Biochemist: The target is small ribosomal subunit protein bS6 from Tropheryma whipplei: MLGSPLREYELLVSLGSEFEPEAESRVRSLFTPVEPEGVTVKHLDVLGIRKFAYEIKGRNDGVCVVVRFLANAGSIAEIGRQMRLTEDVIRTKLLRVGRK

The starting antibody Fv is: VH: EVQLVESGPALVKPTQTLTLTCSFSGFSLSTTGVGVSWIRQPPGKALEWLALIVGTSKGDYITYSSSLKTRLTISKDTSKSQVVLTMTNMDPVDTATYYCARFIINDNLDSFGFDLWGRGTLVTVSS VL: QPVLTQPPSASGTPGQRVTISCSGSSSIIEDNSVSWYQQVPGTAPKLLIYGNDERASGVPDRFSGSKSATSASLAISGLQSEDEADYYCAALEDLLTAIVVFGGGTKLTVL

Predicted complex (target, then binder):
Amino acid sequence: MLGSPLREYELLVSLGSEFEPEAESRVRSLFTPVEPEGVTVKHLDVLGIRKFAYEIKGRNDGVCVVVRFLANAGSIAEIGRQMRLTEDVIRTKLLRVGRK
Amino acid sequence: EVQLVESGPALVKPTQTLTLTCSFSGFSLSTTGVGVSWIRQPPGKALEWLALIVGTSKGDYITYSSSLKTRLTISKDTSKSQVVLTMTNMDPVDTATYYCARFIINDNLDSFGFDLWGRGTLVTVSS
Amino acid sequence: QPVLTQPPSASGTPGQRVTISCSGSSSIIEDNSVSWYQQVPGTAPKLLIYGNDERASGVPDRFSGSKSATSASLAISGLQSEDEADYYCAALEDLLTAIVVFGGGTKLTVL
């Protein structure tokens, strides 16, 4: 029938530091394929380059971006799939807003 | 009836590639939040998760155990209701019972489980 | 890598209440739900609890689950001899990556 209900999420994405000038556009592009499904980016902040506590995928830092958005379960999984296609992404963390 | 059945060789020699098939019925992998996972258990030891394939709104999301990802490939054949696991460069330490199980996660993404398991197939790696 | 820690064994006598813990070394328990599995020797695992505290279909209400910030618990009240089995917790490392982590398992003996 219609898709699953939309919920609010927060996604932290770290990209390779070389992508800082394009960080916002690269992160927004992960959401473009799912916007027709009702996914809505509420807020996107580029936090800038941050050092990691330890090396990840050969990197000691990355450009960090935070996104608040509405999505359903299938669209979340698709965003994950899109990230796997690019290899620009060093790490992610996804939280449902208001859960607990 | 909803079920999963594992099939594949009972004996594999070291360095060979293992191919296991999970044949399932009574559900679809195109349903949001539904997938199939492979989990193994060496004799007398703990469960170890290997891989997951689950449908997205536009394709399939696949993920692997971090320690084994270079040796694993999971795929599906929707027309046959099958999921296939391939594991390269087998070693005697890979001797285990291999299970396939249905992965379910709810629409709120706040609960998941493996709610249906195959009976498992024992794979022995020996010369 | 995330690790879920369970005691290797637990025991009780028929009729007693037994708890089995599952603790994480990271935010894995805090941010994500936990599921519990029973494995009778010689058989495949069976889902008992999902979503921290929801019983799977057909699971007696003497099985219950709970979660705090860093730990999850499975409780079995009115312990019966058929409850003798191995028990595993599981969680996702992250909702997006969907990497699954199992605990090391707890062998429950009914004395």

Where does it sit?

Structural biologist: Against the target's helix around Ala73 to Arg84, neighbouring strands and the N-terminal loop. Numbering is sequential along each chain. Structures and outcomes here are all predictions from modelled interfaces, not measurements.

Biochemist: Take glutamine in place of heavy Asn108, with tryptophan in place of light Asp94.

Structural biologist: Asn108, in CDR-H3, hydrogen-bonds to target Arg7 and Arg96. Asp94, in CDR-L3, forms a salt bridge with target Lys93 and hydrogen-bonds to target Leu94's backbone. The pair is predicted to be very harmful. No reliable pose emerges, and either mutation could be responsible.

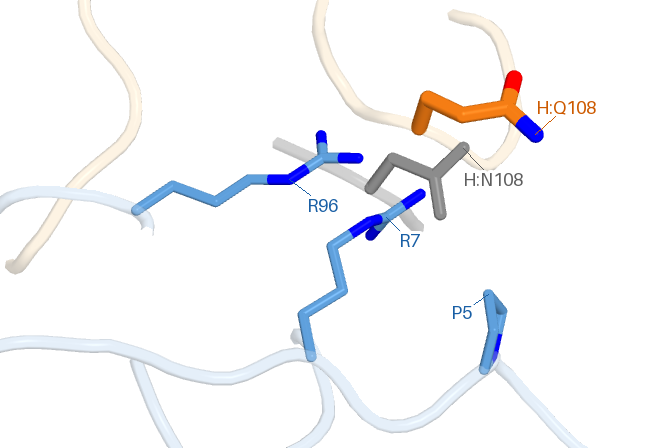
Glutamine in place of heavy Asn108 near target Pro5, Arg7 and Arg96, with the old side chain gray, the new orange and the target blue. These views use one predicted model apiece and draw its polar contacts as dashes; a bond that most other predictions lack is treated as absent in the text.

Biochemist: And that tryptophan with histidine in place of heavy Gly59?

Structural biologist: Gly59, in CDR-H2, only grazes target Glu78 and Arg81. This candidate ranks worse than the start. Its placement is uncertain; added bulk or the missing charge might explain the drop.

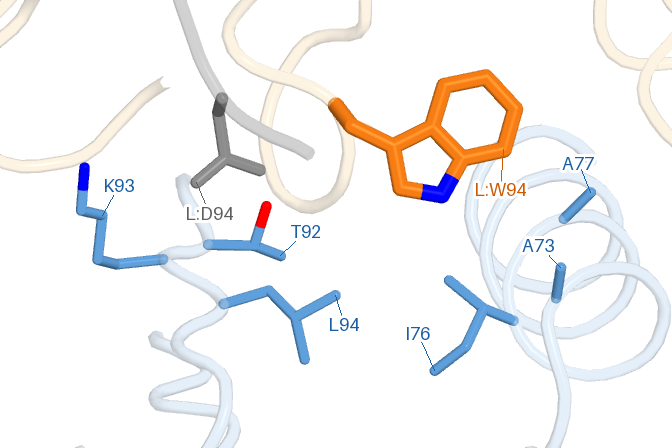
Tryptophan in place of light Asp94, overlaid on the earlier pose near target Thr92, Lys93 and Leu94.

Biochemist: What about proline in place of heavy Tyr61?

Structural biologist: The tyrosine lies against target Gly80, Arg81 and Arg84. Proline scores far below the start, with no dependable pose. It probably loses the broad surface covering the helix, and may distort the backbone.

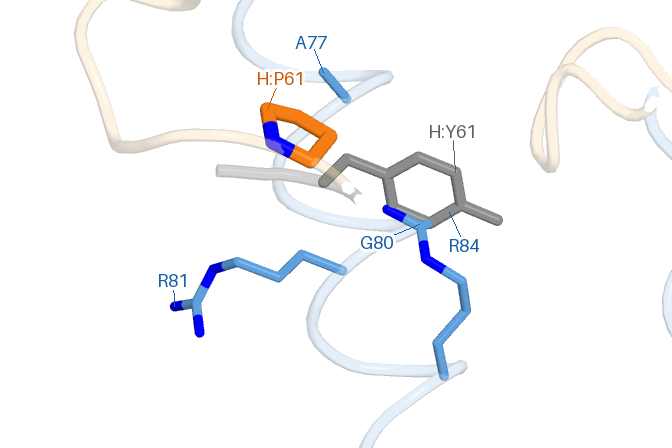
Proline in place of heavy Tyr61 beside target Ala77, Gly80, Arg81 and Arg84.

Biochemist: Asparagine in place of heavy Thr56, plus glycine in place of light Asp31?

Structural biologist: Thr56 rests on target Ala77, Glu78 and Arg81, hydrogen-bonding to Glu78. Asp31, in CDR-L1, touches target Leu95 and pairs with target Lys93. Together they rank much worse. The complex is unresolved, and I cannot apportion the blame.

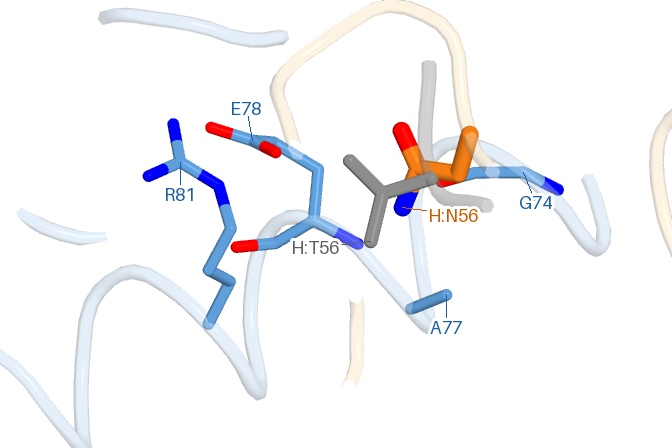
Asparagine in place of heavy Thr56, overlaid on the earlier pose near target Ala77, Glu78 and Arg81.

Biochemist: Suppose the only mutation is serine in place of light Asp94.

Structural biologist: That is the aspartate paired with target Lys93. The swap is predicted to be strongly harmful, leaving no trustworthy pose. Since small serine and both tryptophan candidates fare poorly, the carboxylate probably matters more than size.

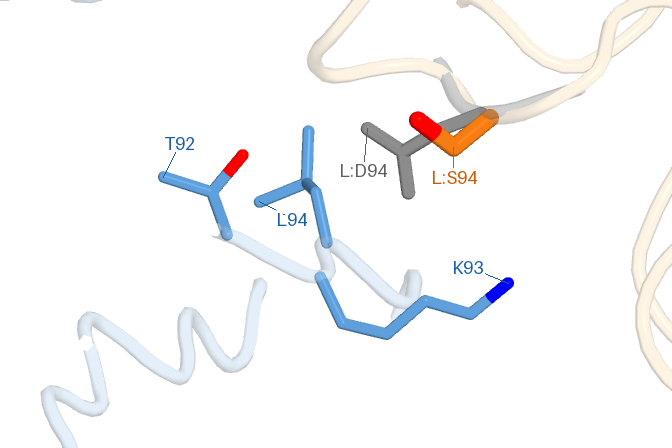
Serine in place of light Asp94, overlaid on the earlier pose near target Thr92, Lys93 and Leu94.

Biochemist: How about aspartate in place of heavy Asn106?

Structural biologist: The asparagine just brushes target Ala73. Aspartate scores above the start and becomes the running best. It makes no lasting contact itself, but heavy Asp107 gains hydrogen bonds to target Arg7 and Ala73, and heavy Tyr61 reaches target Ala77. Heavy Ser57 and Lys58 lose polar contacts. The benefit looks indirect, perhaps from loop repositioning or attraction to nearby target arginines.

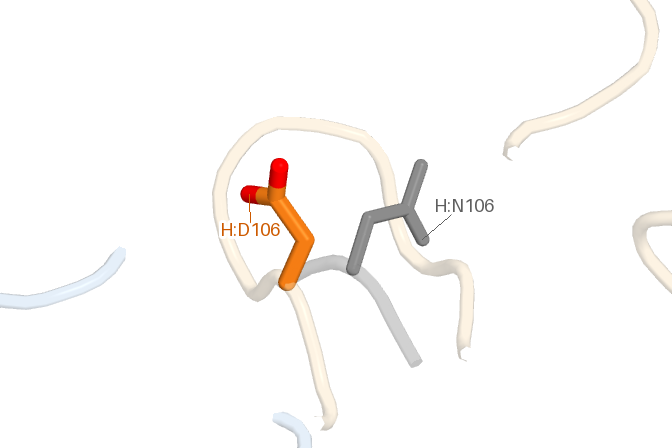
Aspartate in place of heavy Asn106, with no target residue close enough to draw.

Biochemist: On that design, glutamate in place of heavy Asn108 and glycine in place of light Glu30?

Structural biologist: Asn108 now has a backbone hydrogen bond to target Arg7, while Glu30 skims target Lys100. The pair is predicted to be harmless, ranking about level, and is not kept. Heavy Asp110 gains contact with target Arg99, and the Arg7 bond survives, presumably because it needs no particular side chain.

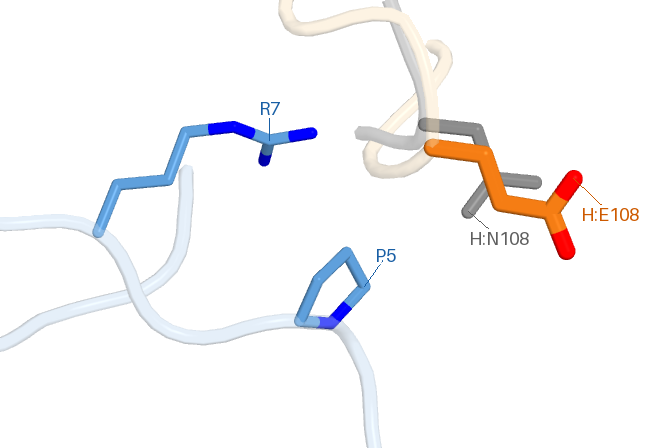
Glutamate in place of heavy Asn108 beside target Pro5 and Arg7.

Biochemist: Serine in place of heavy Asp60, with glycine in place of heavy Tyr61?

Structural biologist: Asp60 hardly meets target Arg81; Tyr61 spans target Ala77, Gly80, Arg81 and Arg84, hydrogen-bonding to Arg84. This ranks worse than the running best. Glycine only grazes Arg84, though heavy Ser57 and Lys58 recover their polar contacts. Losing the ring is the likelier cause, given the proline result.

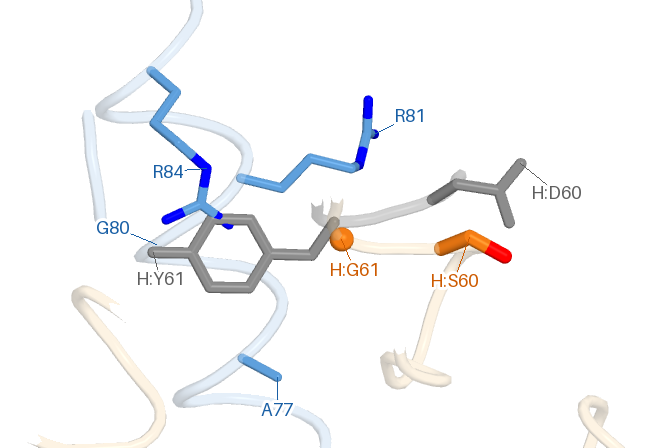
Glycine in place of heavy Tyr61 and serine in place of heavy Asp60, near target Ala77, Gly80, Arg81 and Arg84.

Biochemist: What does methionine in place of light Leu96 do?

Structural biologist: The leucine fills a largely hydrophobic pocket of target Leu11, Ile76, Ile79, Gly80, Met83, Thr92 and Leu94. Methionine scores below it. Most contacts persist, but the one with Thr92 goes, and the heavy chain loses packing against target Ala77 and Arg7. A branched side chain seems to fit better.

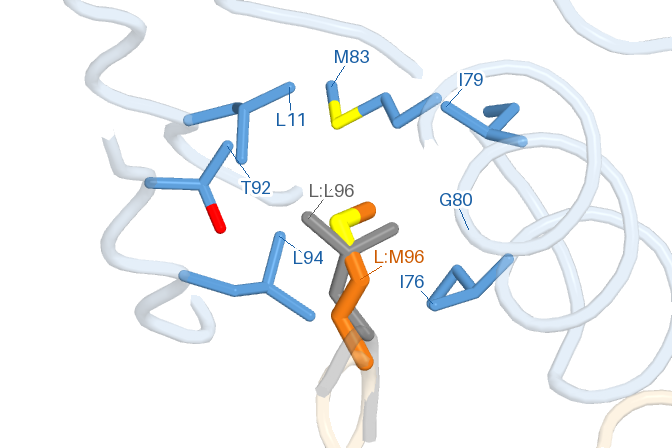
Methionine in place of light Leu96 among target Leu11, Ile76, Ile79, Met83, Thr92 and Leu94.

Biochemist: Consider glycine in place of heavy Lys58 and leucine in place of heavy Ile105.

Structural biologist: Lys58 leans on target Pro33 and Glu78; Ile105 is marginally in touch with target Ala73. The combination is predicted to be helpful and becomes the running best. Gly58's backbone hydrogen-bonds to target Glu78 and Arg81, and Leu105 settles against Ala73. Heavy Asp110 trades salt bridges with target Arg96 and Arg99 for one with Arg7. Both loops may seat more closely, but neither mutation can be credited alone.

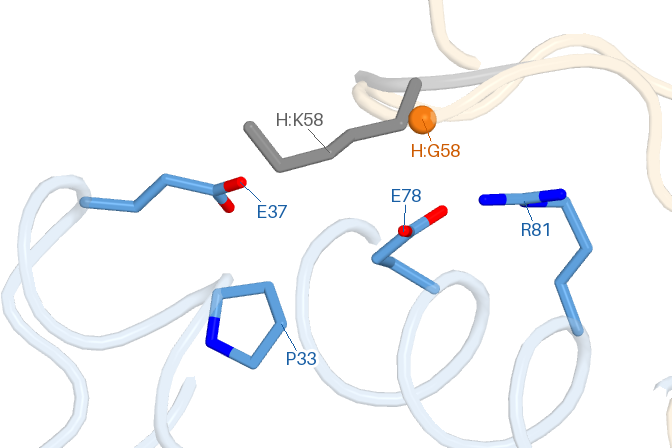
Glycine in place of heavy Lys58 near target Pro33, Glu37, Glu78 and Arg81.

Biochemist: Phenylalanine in place of light Ser33, and glutamate in place of light Leu96?

Structural biologist: Ser33 scarcely reaches target Arg99, while Leu96 occupies its pocket. The candidate ranks far worse and has no credible pose. Burying a charge beside target Ile76, Ile79 and Met83 is probably costly, although phenylalanine may contribute.

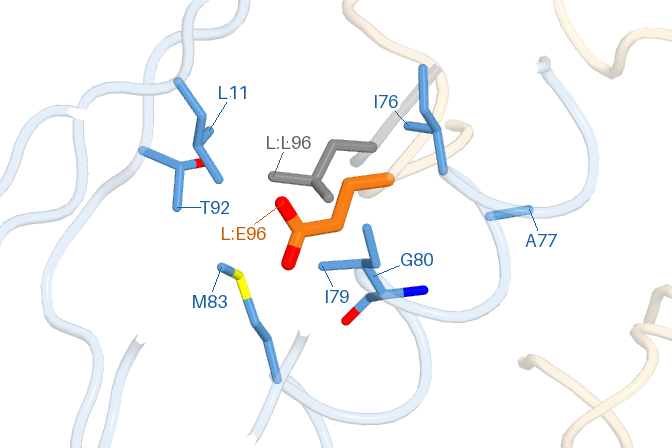
Glutamate in place of light Leu96, overlaid on the earlier pose among target Ile76, Ile79 and Met83.

Biochemist: Now glutamate in place of heavy Asn108, with leucine in place of light Ala98?

Structural biologist: Asn108 has its backbone bond to target Arg7; Ala98 has no persistent contact. This scores above the running best and replaces it. Glu108 keeps that bond and also touches and hydrogen-bonds to target Ser4, while Leu98 brushes target Ala77. Glutamate's reach may help, but its earlier pairing made no difference, so leucine or the intervening mutations could matter.

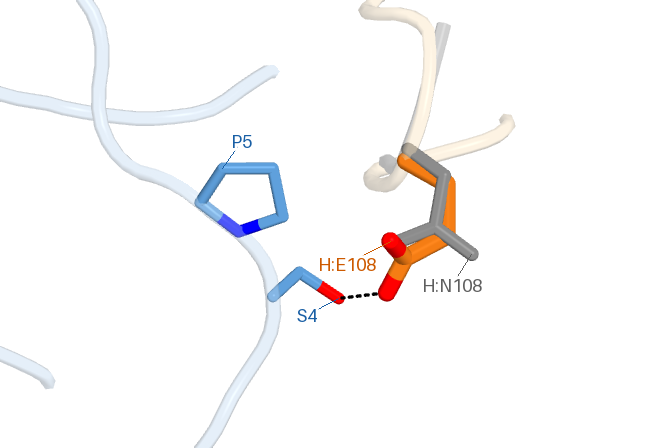
Glutamate in place of heavy Asn108 beside target Ser4 and Pro5.

Biochemist: And phenylalanine in place of heavy Gly59?

Structural biologist: Gly59 still sits at the fringe of target Glu78 and Arg81. Phenylalanine is predicted to be very harmful, and the pose becomes uncertain. The loop may lack room, or need a backbone shape that favors glycine.

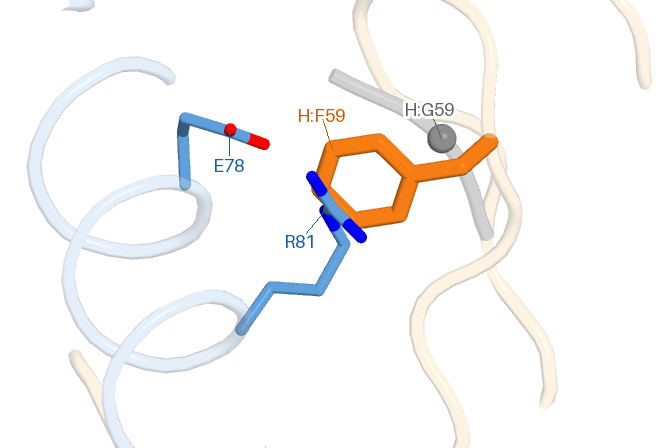
Phenylalanine in place of heavy Gly59, overlaid on the earlier pose near target Glu78 and Arg81.

Biochemist: Aspartate in place of light Glu30, plus asparagine in place of light Leu95?

Structural biologist: Glu30 remains peripheral, near target Lys100, whereas light Leu95 now nestles against target Tyr9, Ala73 and Ile76. The pair scores far below the running best. Without a reliable pose, I can only suspect that a polar amide suits this hydrophobic patch poorly.

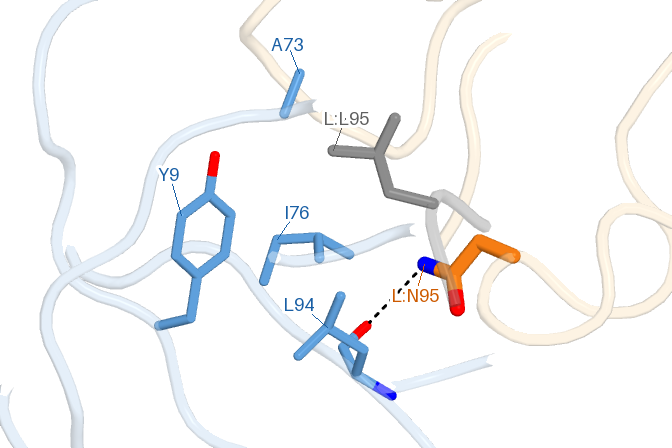
Asparagine in place of light Leu95 near target Tyr9, Ala73, Ile76 and Leu94.

Biochemist: What happens with leucine in place of light Asp31?

Structural biologist: Here the aspartate touches target Leu95 and forms a salt bridge with target Lys100. Leucine ranks much worse, with no settled placement. This basic edge probably needs an acid, consistent with the earlier glycine candidate.

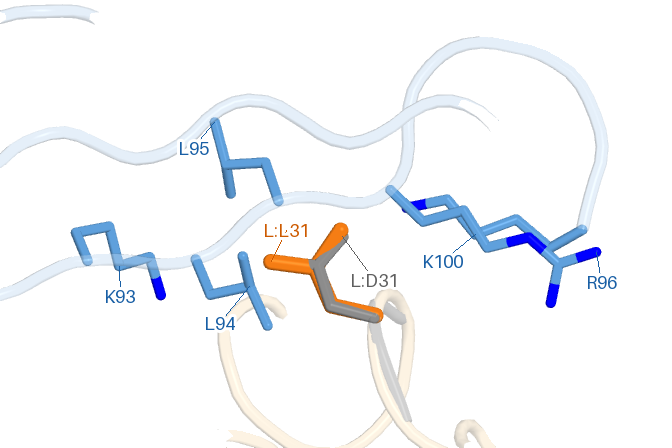
Leucine in place of light Asp31, overlaid on the earlier pose near target Lys93, Leu95 and Lys100.

Biochemist: Glutamate in place of heavy Gly58?

Structural biologist: Glycine's backbone bonds to target Glu78 and Arg81. The mutation is predicted to be strongly harmful. Those bonds remain and others appear, but the new acid presses against Glu78, and heavy Glu108 loses target Ser4. Charge repulsion is a plausible cause.

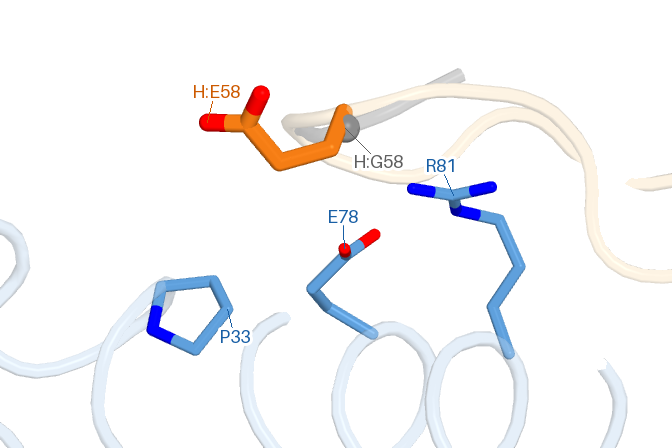
Glutamate in place of heavy Gly58 near target Pro33, Glu78 and Arg81.

Biochemist: And aspartate in place of heavy Ser57, with serine in place of heavy Gly59?

Structural biologist: Ser57 hydrogen-bonds to target Glu37, and Gly59 skirts target Glu78 and Arg81. This scores far below the running best and yields no convincing pose. Aspartate might repel Glu37, though every candidate replacing Gly59 has fared poorly.

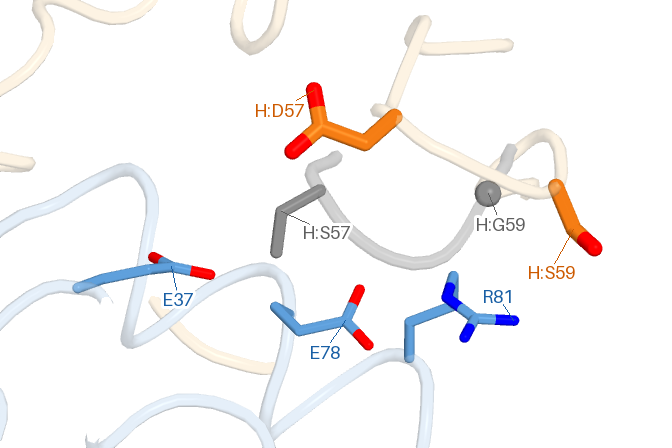
Aspartate in place of heavy Ser57 and serine in place of heavy Gly59, overlaid on the earlier pose near target Glu37, Glu78 and Arg81.

Biochemist: Which design comes out on top?

Structural biologist: The one carrying heavy Gly58, Leu105, Asp106 and Glu108 with light Leu98. It ranks far better than the start, and its predicted interface is confident: VH: EVQLVESGPALVKPTQTLTLTCSFSGFSLSTTGVGVSWIRQPPGKALEWLALIVGTSGGDYITYSSSLKTRLTISKDTSKSQVVLTMTNMDPVDTATYYCARFILDDELDSFGFDLWGRGTLVTVSS VL: QPVLTQPPSASGTPGQRVTISCSGSSSIIEDNSVSWYQQVPGTAPKLLIYGNDERASGVPDRFSGSKSATSASLAISGLQSEDEADYYCAALEDLLTLIVVFGGGTKLTVL

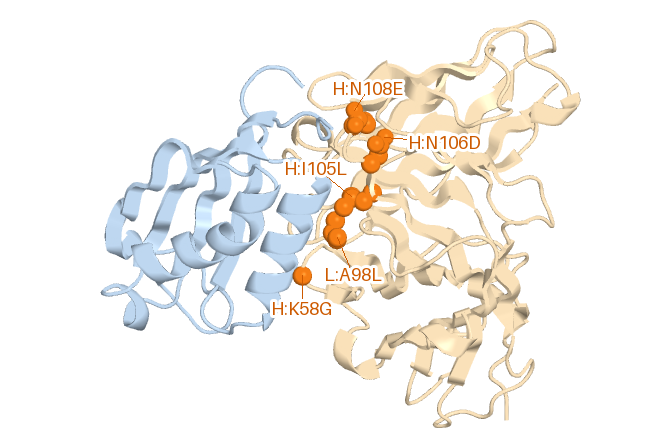
The whole final complex, with the target pale blue, the binder pale orange and side chains differing from the start as orange spheres.

Biochemist: So what does this target want from a binder?

Structural biologist: The predictions favor a hydrophobic core: leucine at light 96 in the pocket around target Ile76, Ile79 and Met83, probably leucine at light 95 beside target Tyr9, and tyrosine at heavy 61 across the helix.

Around it they favor acids: light Asp31 by target Lys100, heavy Asp110 against target Arg7, and heavy Asp106, which seems to act indirectly. Light Asp94 is worth keeping, although its starting salt bridge is absent from the final model. Heavy Glu108, heavy Leu105 and light Leu98 have support only in combinations.

Facing target Glu37 and Glu78, they favor small, uncharged residues: heavy Thr56, Ser57, Gly58 and Gly59. Avoid acids or bulk on that stretch, polar side chains in the core, and removing the tyrosine ring or those light-chain aspartates.